The target is the Coenzyme Q-binding protein COQ10 START domain-containing protein: MRHVELDALIPAEQAETVLHAVRRWERYPDLAPHVNATTVHSSYPDPNPSSSWELHFRSGLLRWTEDDTVLPESGEIRFEQSDGDFDSFTGTWTFRQSGQDVAVRFDADFDFGIPSLEGILDPIAERVIKETVAWALTGLYPAVRIQGGIELTEPAAVGA

The starting nanobody, numbered sequentially along its chain: QVQLQESGGGLVQAGGSLRLSCAASGTTYVVNTMGWYRQAPGKERELVAGIRASLRTKYADSVKSRFTISRDNAKNTVYLQMNSLKPEDTAVYYCAARLLFHSDGIYWGQGTQVTVSS

Folding the sequences together gives this model.
């Protein structure tokens, strides 16, 4: 099991507004270079949406479908894989009002369920997931400050 | 090309048992999930049971406690033990597999008929 976390601060925003922007999963192929495609299987603003994801991963695609629980009053989005390449993938987005700003936390655990490949796959997947979150927040809110200072680099061109 | 070789179907009386097997070959990819779907005449194909390389299992509610899926990772072979069979279990049973990180969807076997007489 591998843990992924990211903390960010979005200046001059409201927590509920940021939550609703982040949950527009259909925007992610345009926000994050790792995201090849998304499909949202429910109508906005379903409080329990389902979406399918394809990320560029090594020489192929990392794919999953997830069920989300969107809880705007508590500033949370919870998700869990229902089907896909992971053995398990669960996580939480947290949105907290901090004065004029919004503190965003992404917090997730994944496991591919293939111990012999952990040393190779897990560090790559951790980086790809963390960068995807960072690209999305930056695209939605260009003034975002990500703790630790992630350097975002577009993936190499296909076939490079 | 992935090939799925199914066996074990047939005719059985209600209350009886059958064991299906399916071997996957013809690939260098990790076979991540394997399982069984079924389709009765006039109905949609539905998941019966699935099993991952981790041996984590998933069952349709209609077959829980009666069917047991298992897997031999060394042979890339999945088995479905079907006990306490009912006439409503009558269907074509399809072996299915997904490869890890592959862009293709589910690979299907040719299907094996299971007929449960009353």
């Amino acid at each position: 099991m591998r843990h992924v976390e990211l903390d960010a601060l979005i200046p001059a925003e409201q927590a509920e507004t940021v939550l609703h922007a982040v949950r527009r999963w259909e925007r992610y192929p345009d926000l994050a270079p790792h995201v090849n495609a998304t499909t949202v299987h429910s109508s906005y603003p379903d409080p329990n949406p389902s979406s399918s994801w394809e990320l560029h991963f090594r020489s192929g695609l990392l794919r999953w479908t997830e069920d989300d629980t969107v809880l705007p009053e508590s500033g949370e989005i919870r998700f869990e894989q229902s089907d896909g390449d992971f053995d398990s993938f669960t996580g939480t987005w947290t949105f907290r009002q901090s004065g004029q700003d919004v503190a965003v936390r992404f917090d997730a655990d994944f496991d591919f369920g293939i111990p012999s490949l952990e040393g190779i796959l897990d560090p790559i997947a951790e980086r790809v997931i963390k960068e995807t979150v960072a690209w999305a927040l930056t695209g939605l809110y260009p003034a975002v400050r990500i703790q630790g200072g992630i350097e975002l680099t577009e993936p190499a061109a296909v076939g490079a | 090309q992935v090939q799925l070789q199914e066996s074990g179907g047939g005719l059985v009386q209600a209350g009886g048992s059958l064991r299906l097997s399916c071997a996957a070959s013809g690939t260098t990819y990790v076979v991540n999930t394997m399982g069984w779907y079924r389709q009765a005449p006039g109905k949609e194909r539905e998941l019966v049971a699935g099993i991952r390389a981790s041996l984590r299992t998933k069952y349709a509610d209609s077959v829980k406690s009666r069917f047991t899926i298992s897997r031999d990772n060394a042979k890339n072979t999945v088995y479905l033990q079907m006990n306490s069979l009912k006439p409503e279990d009558t269907a074509v049973y399809y072996c299915a597999a997904r490869l890890l990180f592959h862009s293709d969807g589910i690979y299907w076997g040719q299907g094996t008929q299971v007929t449960v007489s009353s």

All structures and binding outcomes here are computed, not measured.

## Variant 1

With Arg52Gln, Ser54Thr and Leu100Pro, the nanobody is predicted to bind far more weakly than the starting sequence. Originally, Arg52 in CDR2 hydrogen-bonds to the backbone of target Gly84, Asp85 and Phe86 and forms a salt bridge with Asp87. Ser54 hydrogen-bonds to that same aspartate, while Leu100 in CDR3 rests against target Asp85. The variant has no reliable pose, and we cannot single out a culprit.

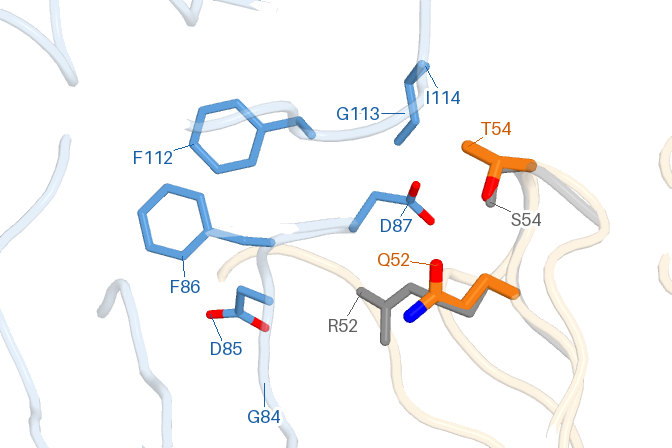
Arg52Gln and Ser54Thr, laid onto the earlier pose near target Gly84–Asp87 and Phe112–Ile114, with old side chains gray, new ones orange and target residues blue. Throughout, dashed lines are the polar contacts of just the one model drawn; some don't hold up in repeat predictions, and the text doesn't count them.

## Variant 2

Arg52Thr, Arg56Tyr and Ser103Asp give a much poorer predicted binder. Both arginines pair with target Asp87 in the parent sequence, and Ser103 makes a backbone hydrogen bond to target Arg63. No dependable pose emerges. Stripping positive charge from beside an acidic patch is a plausible cause.

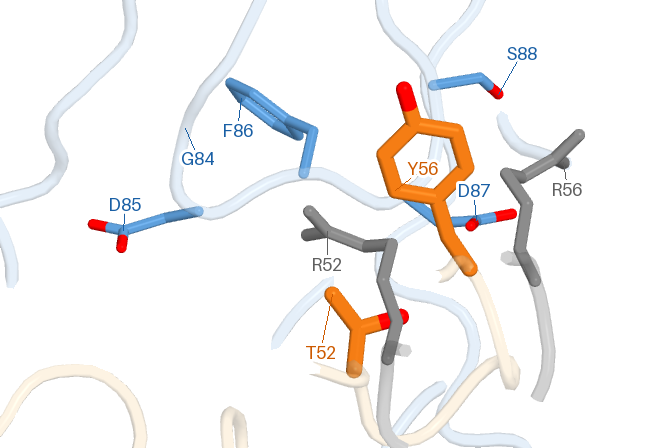
Arg52Thr and Arg56Tyr with target Gly84–Ser88.

## Variant 3

Next come Asn32Tyr, Arg56Lys and Ser103Arg, and we expect a weaker binder. Lys56 keeps the salt bridge to target Asp87, and Arg103 adds contact with target Gly60, Leu61 and Val158. But in CDR1, Tyr32 merely leans on target Asp85, where asparagine hydrogen-bonded to the backbone. Ser54 also loses target Gly113, and Phe101 loses Asp85. These losses may outweigh the gains.

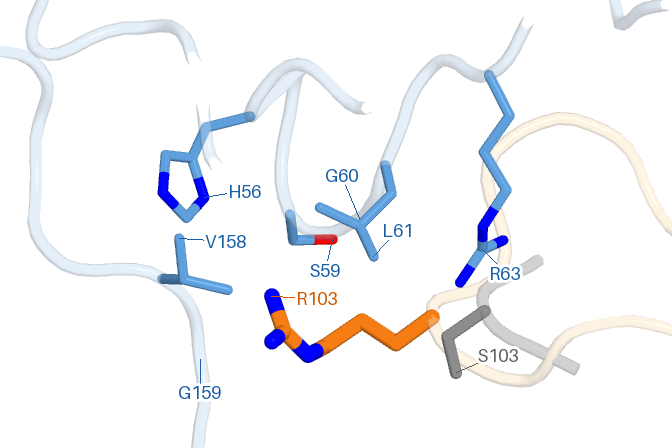
Ser103Arg near target Gly60, Leu61, Arg63 and Val158.

## Variant 4

Arg52Glu alone is predicted to bind far more weakly, and the model cannot place it reliably. Glutamate cannot donate arginine's hydrogen bonds to the target backbone, and it probably repels target Asp87.

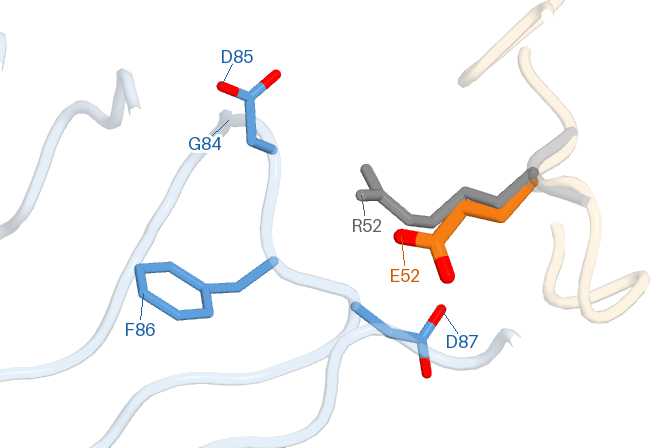
Arg52Glu, laid onto the earlier pose beside target Gly84–Asp87.

## Variant 5

Ser54Asp also makes a much poorer predicted binder, with no trustworthy pose. Serine fits against target Gly113 and offers its hydroxyl to Asp87. Aspartate would likely turn that hydrogen bond into a meeting of like charges.

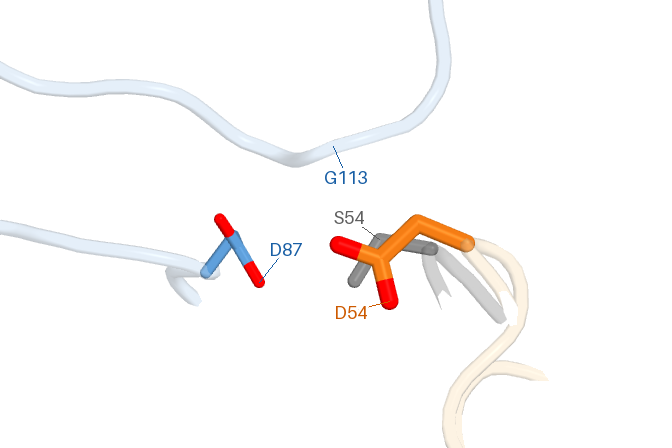
Ser54Asp with target Asp87 and Gly113.

## Variant 6

Combining Ser103Arg and Asp104Gly in CDR3, we get a nanobody predicted to bind more tightly. Both positions keep their backbone hydrogen bonds to target Arg63. Arg103 now lies along target Gly60 and Leu61 and hydrogen-bonds to the Ser59 backbone, although Phe101 loses contact with target Asp85. The arginine's reach may help, as may shedding negative charge near an acidic target. This becomes the parent sequence.

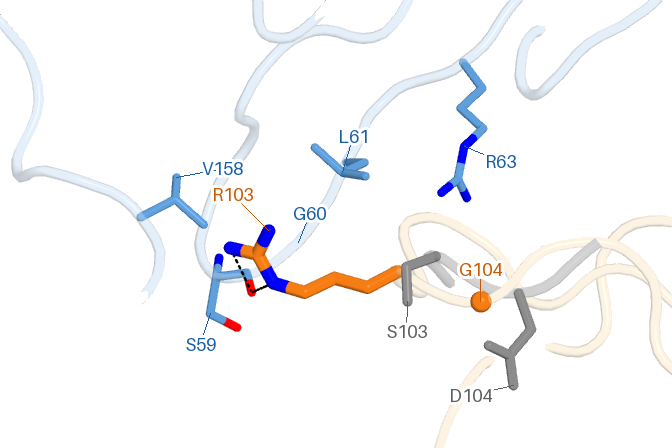
Ser103Arg and Asp104Gly near target Ser59–Leu61 and Arg63.

## Variant 7

His102Glu leaves predicted binding essentially unchanged. Either residue hydrogen-bonds to target Arg63 through the backbone, which may explain why the side chain matters little here. We keep histidine.

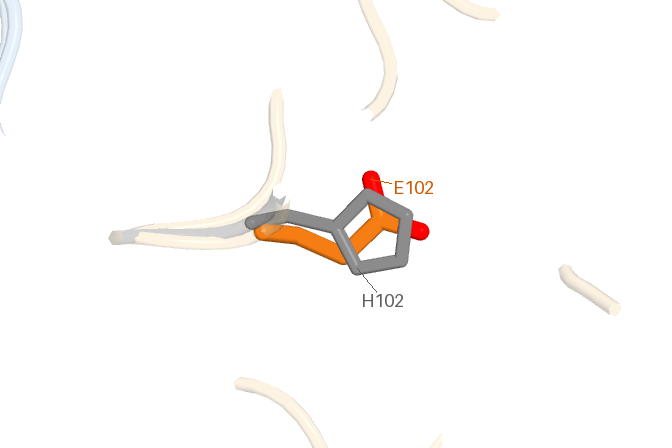
His102Glu, with no target residue close enough to draw.

## Variant 8

His102Phe with Arg103Ser is expected to be a weaker binder. The backbone bonds to target Arg63 survive, and Phe101 regains target Asp85. Ser103 still touches target Leu61 but gives up Ser59 and Gly60. That suggests the arginine is useful, though the phenylalanine could share the blame.

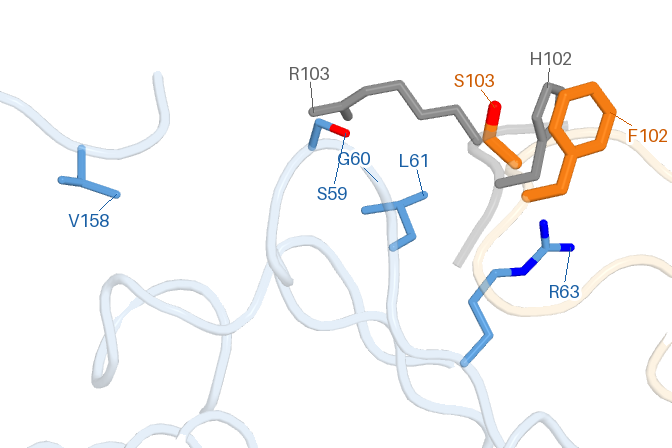
Arg103Ser and His102Phe near target Ser59–Leu61 and Arg63.

## Variant 9

Phe101Asp is predicted to bind far more weakly. In the parent sequence, this CDR3 ring nestles among target Phe57, Leu61, Leu62, Phe112 and Leu121, while its backbone hydrogen-bonds to that of Leu61. Aspartate only grazes Gly60 and Leu61, and a new contact between binder Val30 and target Leu117 does not compensate. A small, charged side chain seems ill suited to this hydrophobic pocket.

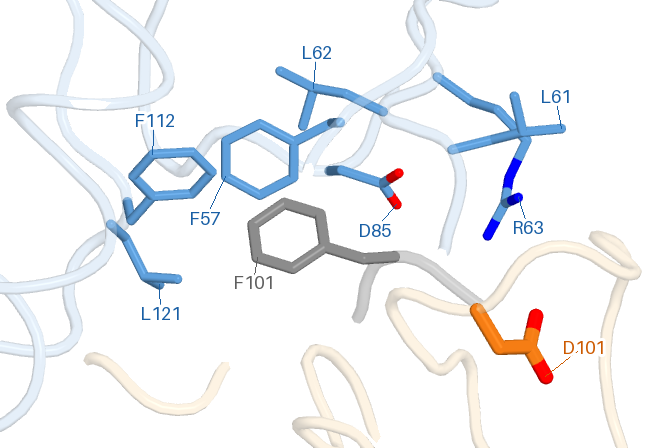
Phe101Asp amid target Phe57, Leu61, Leu62, Phe112 and Leu121.

## Variant 10

A much poorer predicted binder results from Ser54Phe, Arg56Leu and Gly104Ala, and its pose is uncertain. Gly104 bonds to target Arg63 through its backbone, as alanine could in principle. The likelier trouble is in CDR2, where hydrophobic side chains replace a hydrogen bond and a salt bridge to target Asp87.

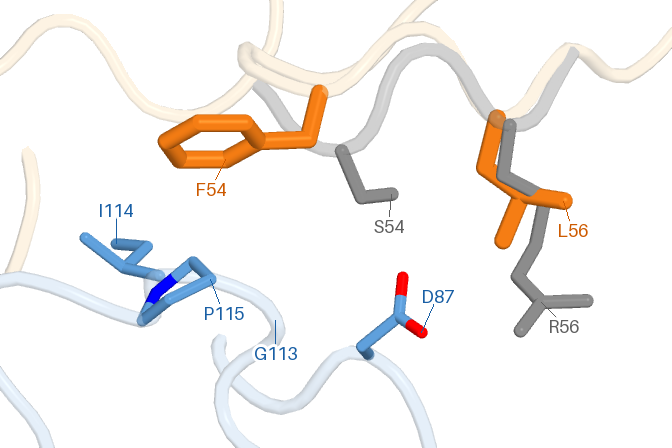
Ser54Phe and Arg56Leu near target Asp87 and Gly113–Pro115.

## Variant 11

With Ala53Ile in CDR2, we expect a stronger binder. Both residues touch target Ile114, so there is no new partner. The larger side chain presumably covers more of this hydrophobic loop residue. We carry Ile53 into the parent sequence.

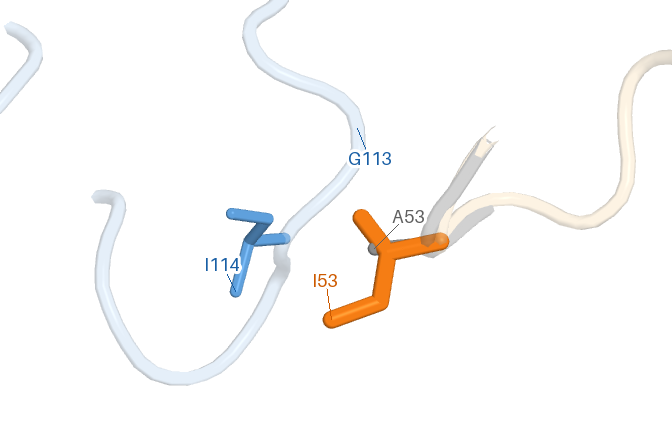
Ala53Ile beside target Gly113 and Ile114.

## Variant 12

Arg52His and Phe101Pro together are predicted to bind more weakly. His52 keeps the hydrogen bond to target Asp85 and touches Phe86 and Asp87, but loses the salt bridge and the bonds to Gly84 and Phe86. Pro101 trades the hydrophobic pocket and the Leu61 backbone bond for contact with target Gly60. Nearby, His102 lets go of target Arg63, and Arg103 of Gly60 and Leu61. Binder Arg56 picks up backbone bonds to target Phe86 and Asp87, apparently too little to make up the difference.

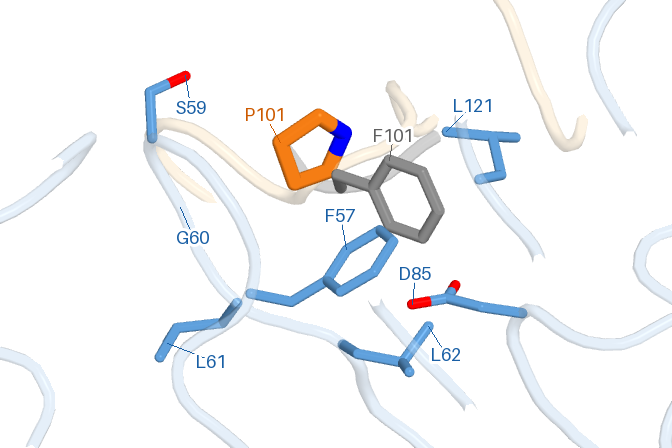
Phe101Pro near target Phe57, Ser59–Leu62 and Leu121.

## Variant 13

Val30Ile, Thr33Val and Ile106Thr yield a better predicted binder. In CDR1, Val30 only brushes target Ile114 and Leu117, whereas Ile30 settles against Ile114. Positions 33 and 106 make no lasting target contact before or after. Extra hydrophobic packing is the visible explanation, but the other mutations might help indirectly. All three enter the parent sequence.

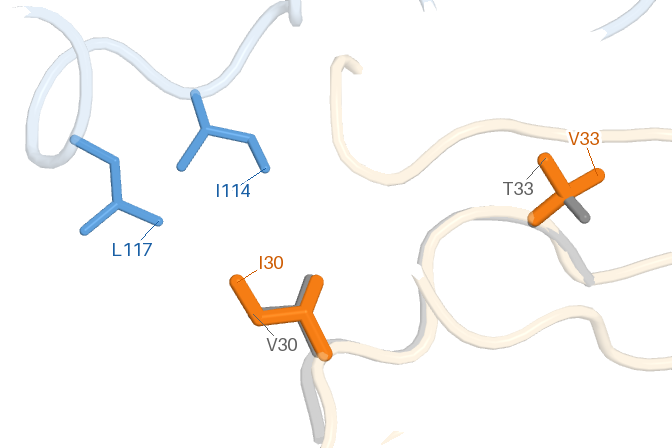
Val30Ile and Thr33Val with target Ile114 and Leu117.

## Variant 14

Thr28Ser is predicted to bind about as well as the parent sequence. Neither residue at this CDR1 position consistently reaches the target, and threonine stays.

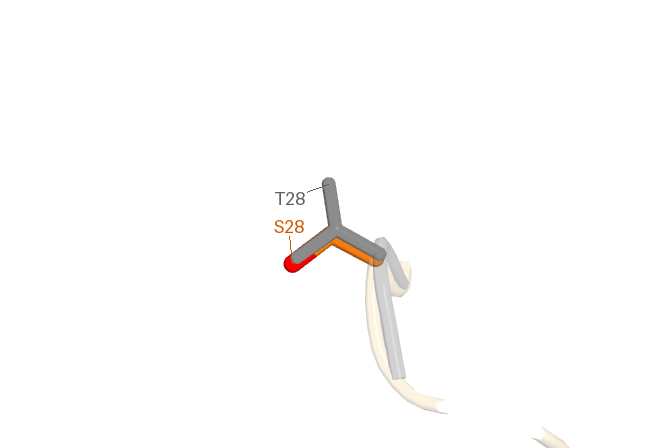
Thr28Ser, with no target residue near enough to show.

## Variant 15

Thr28Ser, Arg98Lys and Gly105Ile are expected to make a weaker binder. Lys98 preserves the salt bridge to target Asp83, and positions 28 and 105 make no steady contact. Yet Phe101 and His102 lose their backbone bonds to target Leu61 and Arg63, and Arg103 slips off Gly60. Since Thr28Ser is neutral alone, the CDR3 mutations may be shifting the loop.

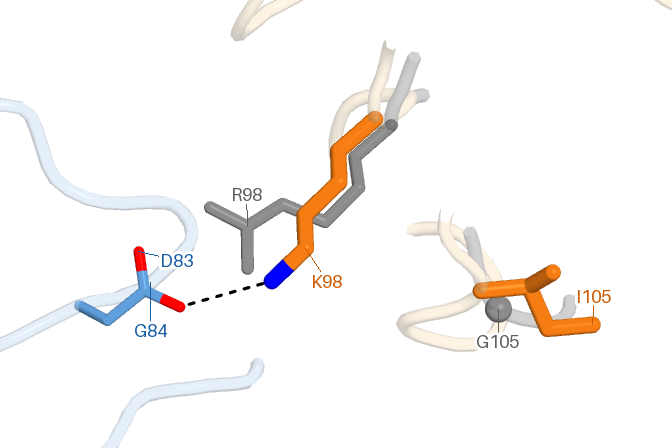
Arg98Lys and Gly105Ile near target Asp83 and Gly84.

## Variant 16

For Arg98Asn, Leu100Phe and Gly104Tyr, the prediction is much weaker binding. Asn98 loses the salt bridge to target Asp83, and Phe100 touches Ile114 where leucine touched Asp85. Tyr104 retains its backbone bond to target Arg63, but Phe101 loses Asp85 and Arg103 loses Leu61. The missing charge pair and the added bulk may both contribute.

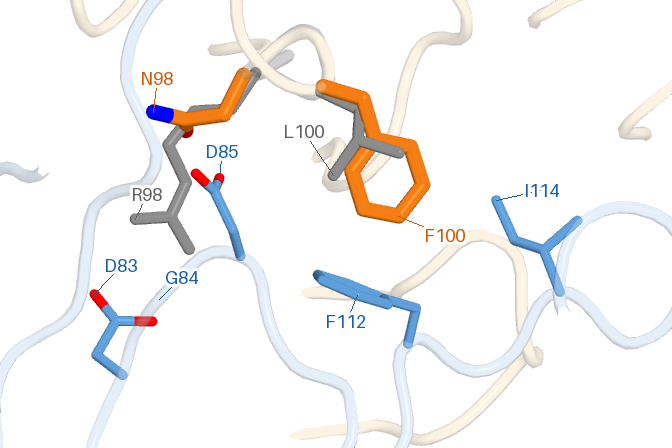
Leu100Phe and Arg98Asn near target Asp83–Asp85, Phe112 and Ile114.

## The resulting design

The best design is variant 13, which carries Val30Ile, Thr33Val, Ala53Ile, Ser103Arg, Asp104Gly and Ile106Thr. It has a confidently modelled interface and is predicted to bind far more tightly than the starting nanobody.

Its sequence: QVQLQESGGGLVQAGGSLRLSCAASGTTYIVNVMGWYRQAPGKERELVAGIRISLRTKYADSVKSRFTISRDNAKNTVYLQMNSLKPEDTAVYYCAARLLFHRGGTYWGQGTQVTVSS

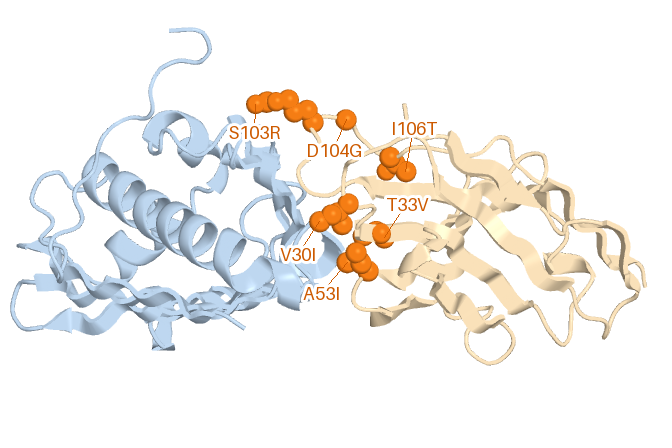
The final complex, with the target pale blue, the binder pale orange and side chains that differ from the start as orange spheres.

## What this target wants

The predictions favor positive charges and hydrogen-bond donors facing the target's acidic stretch from Asp83 to Asp87. Binder Arg52 and the small, polar Ser54 have the clearest support, with Asn32, Arg56 and Arg98 completing the network. Lysine keeps the salt bridge at 56 or 98, but appears only in poorer predicted binders.

They also favor a large hydrophobic side chain, Phe101, in the pocket lined by target Phe57, Leu62, Phe112 and Leu121. Isoleucine against target Ile114 is preferred at binder position 53, and probably at 30. CDR3 should hold its backbone against target Leu61 and Arg63, with Arg103 and Gly104 the favored pair.

The models tolerate glutamate at binder position 102 and serine at 28. They argue against acidic residues at 52, 54 and 101 and, more tentatively, against proline at 100 or 101 and bulky residues at 104 or 105.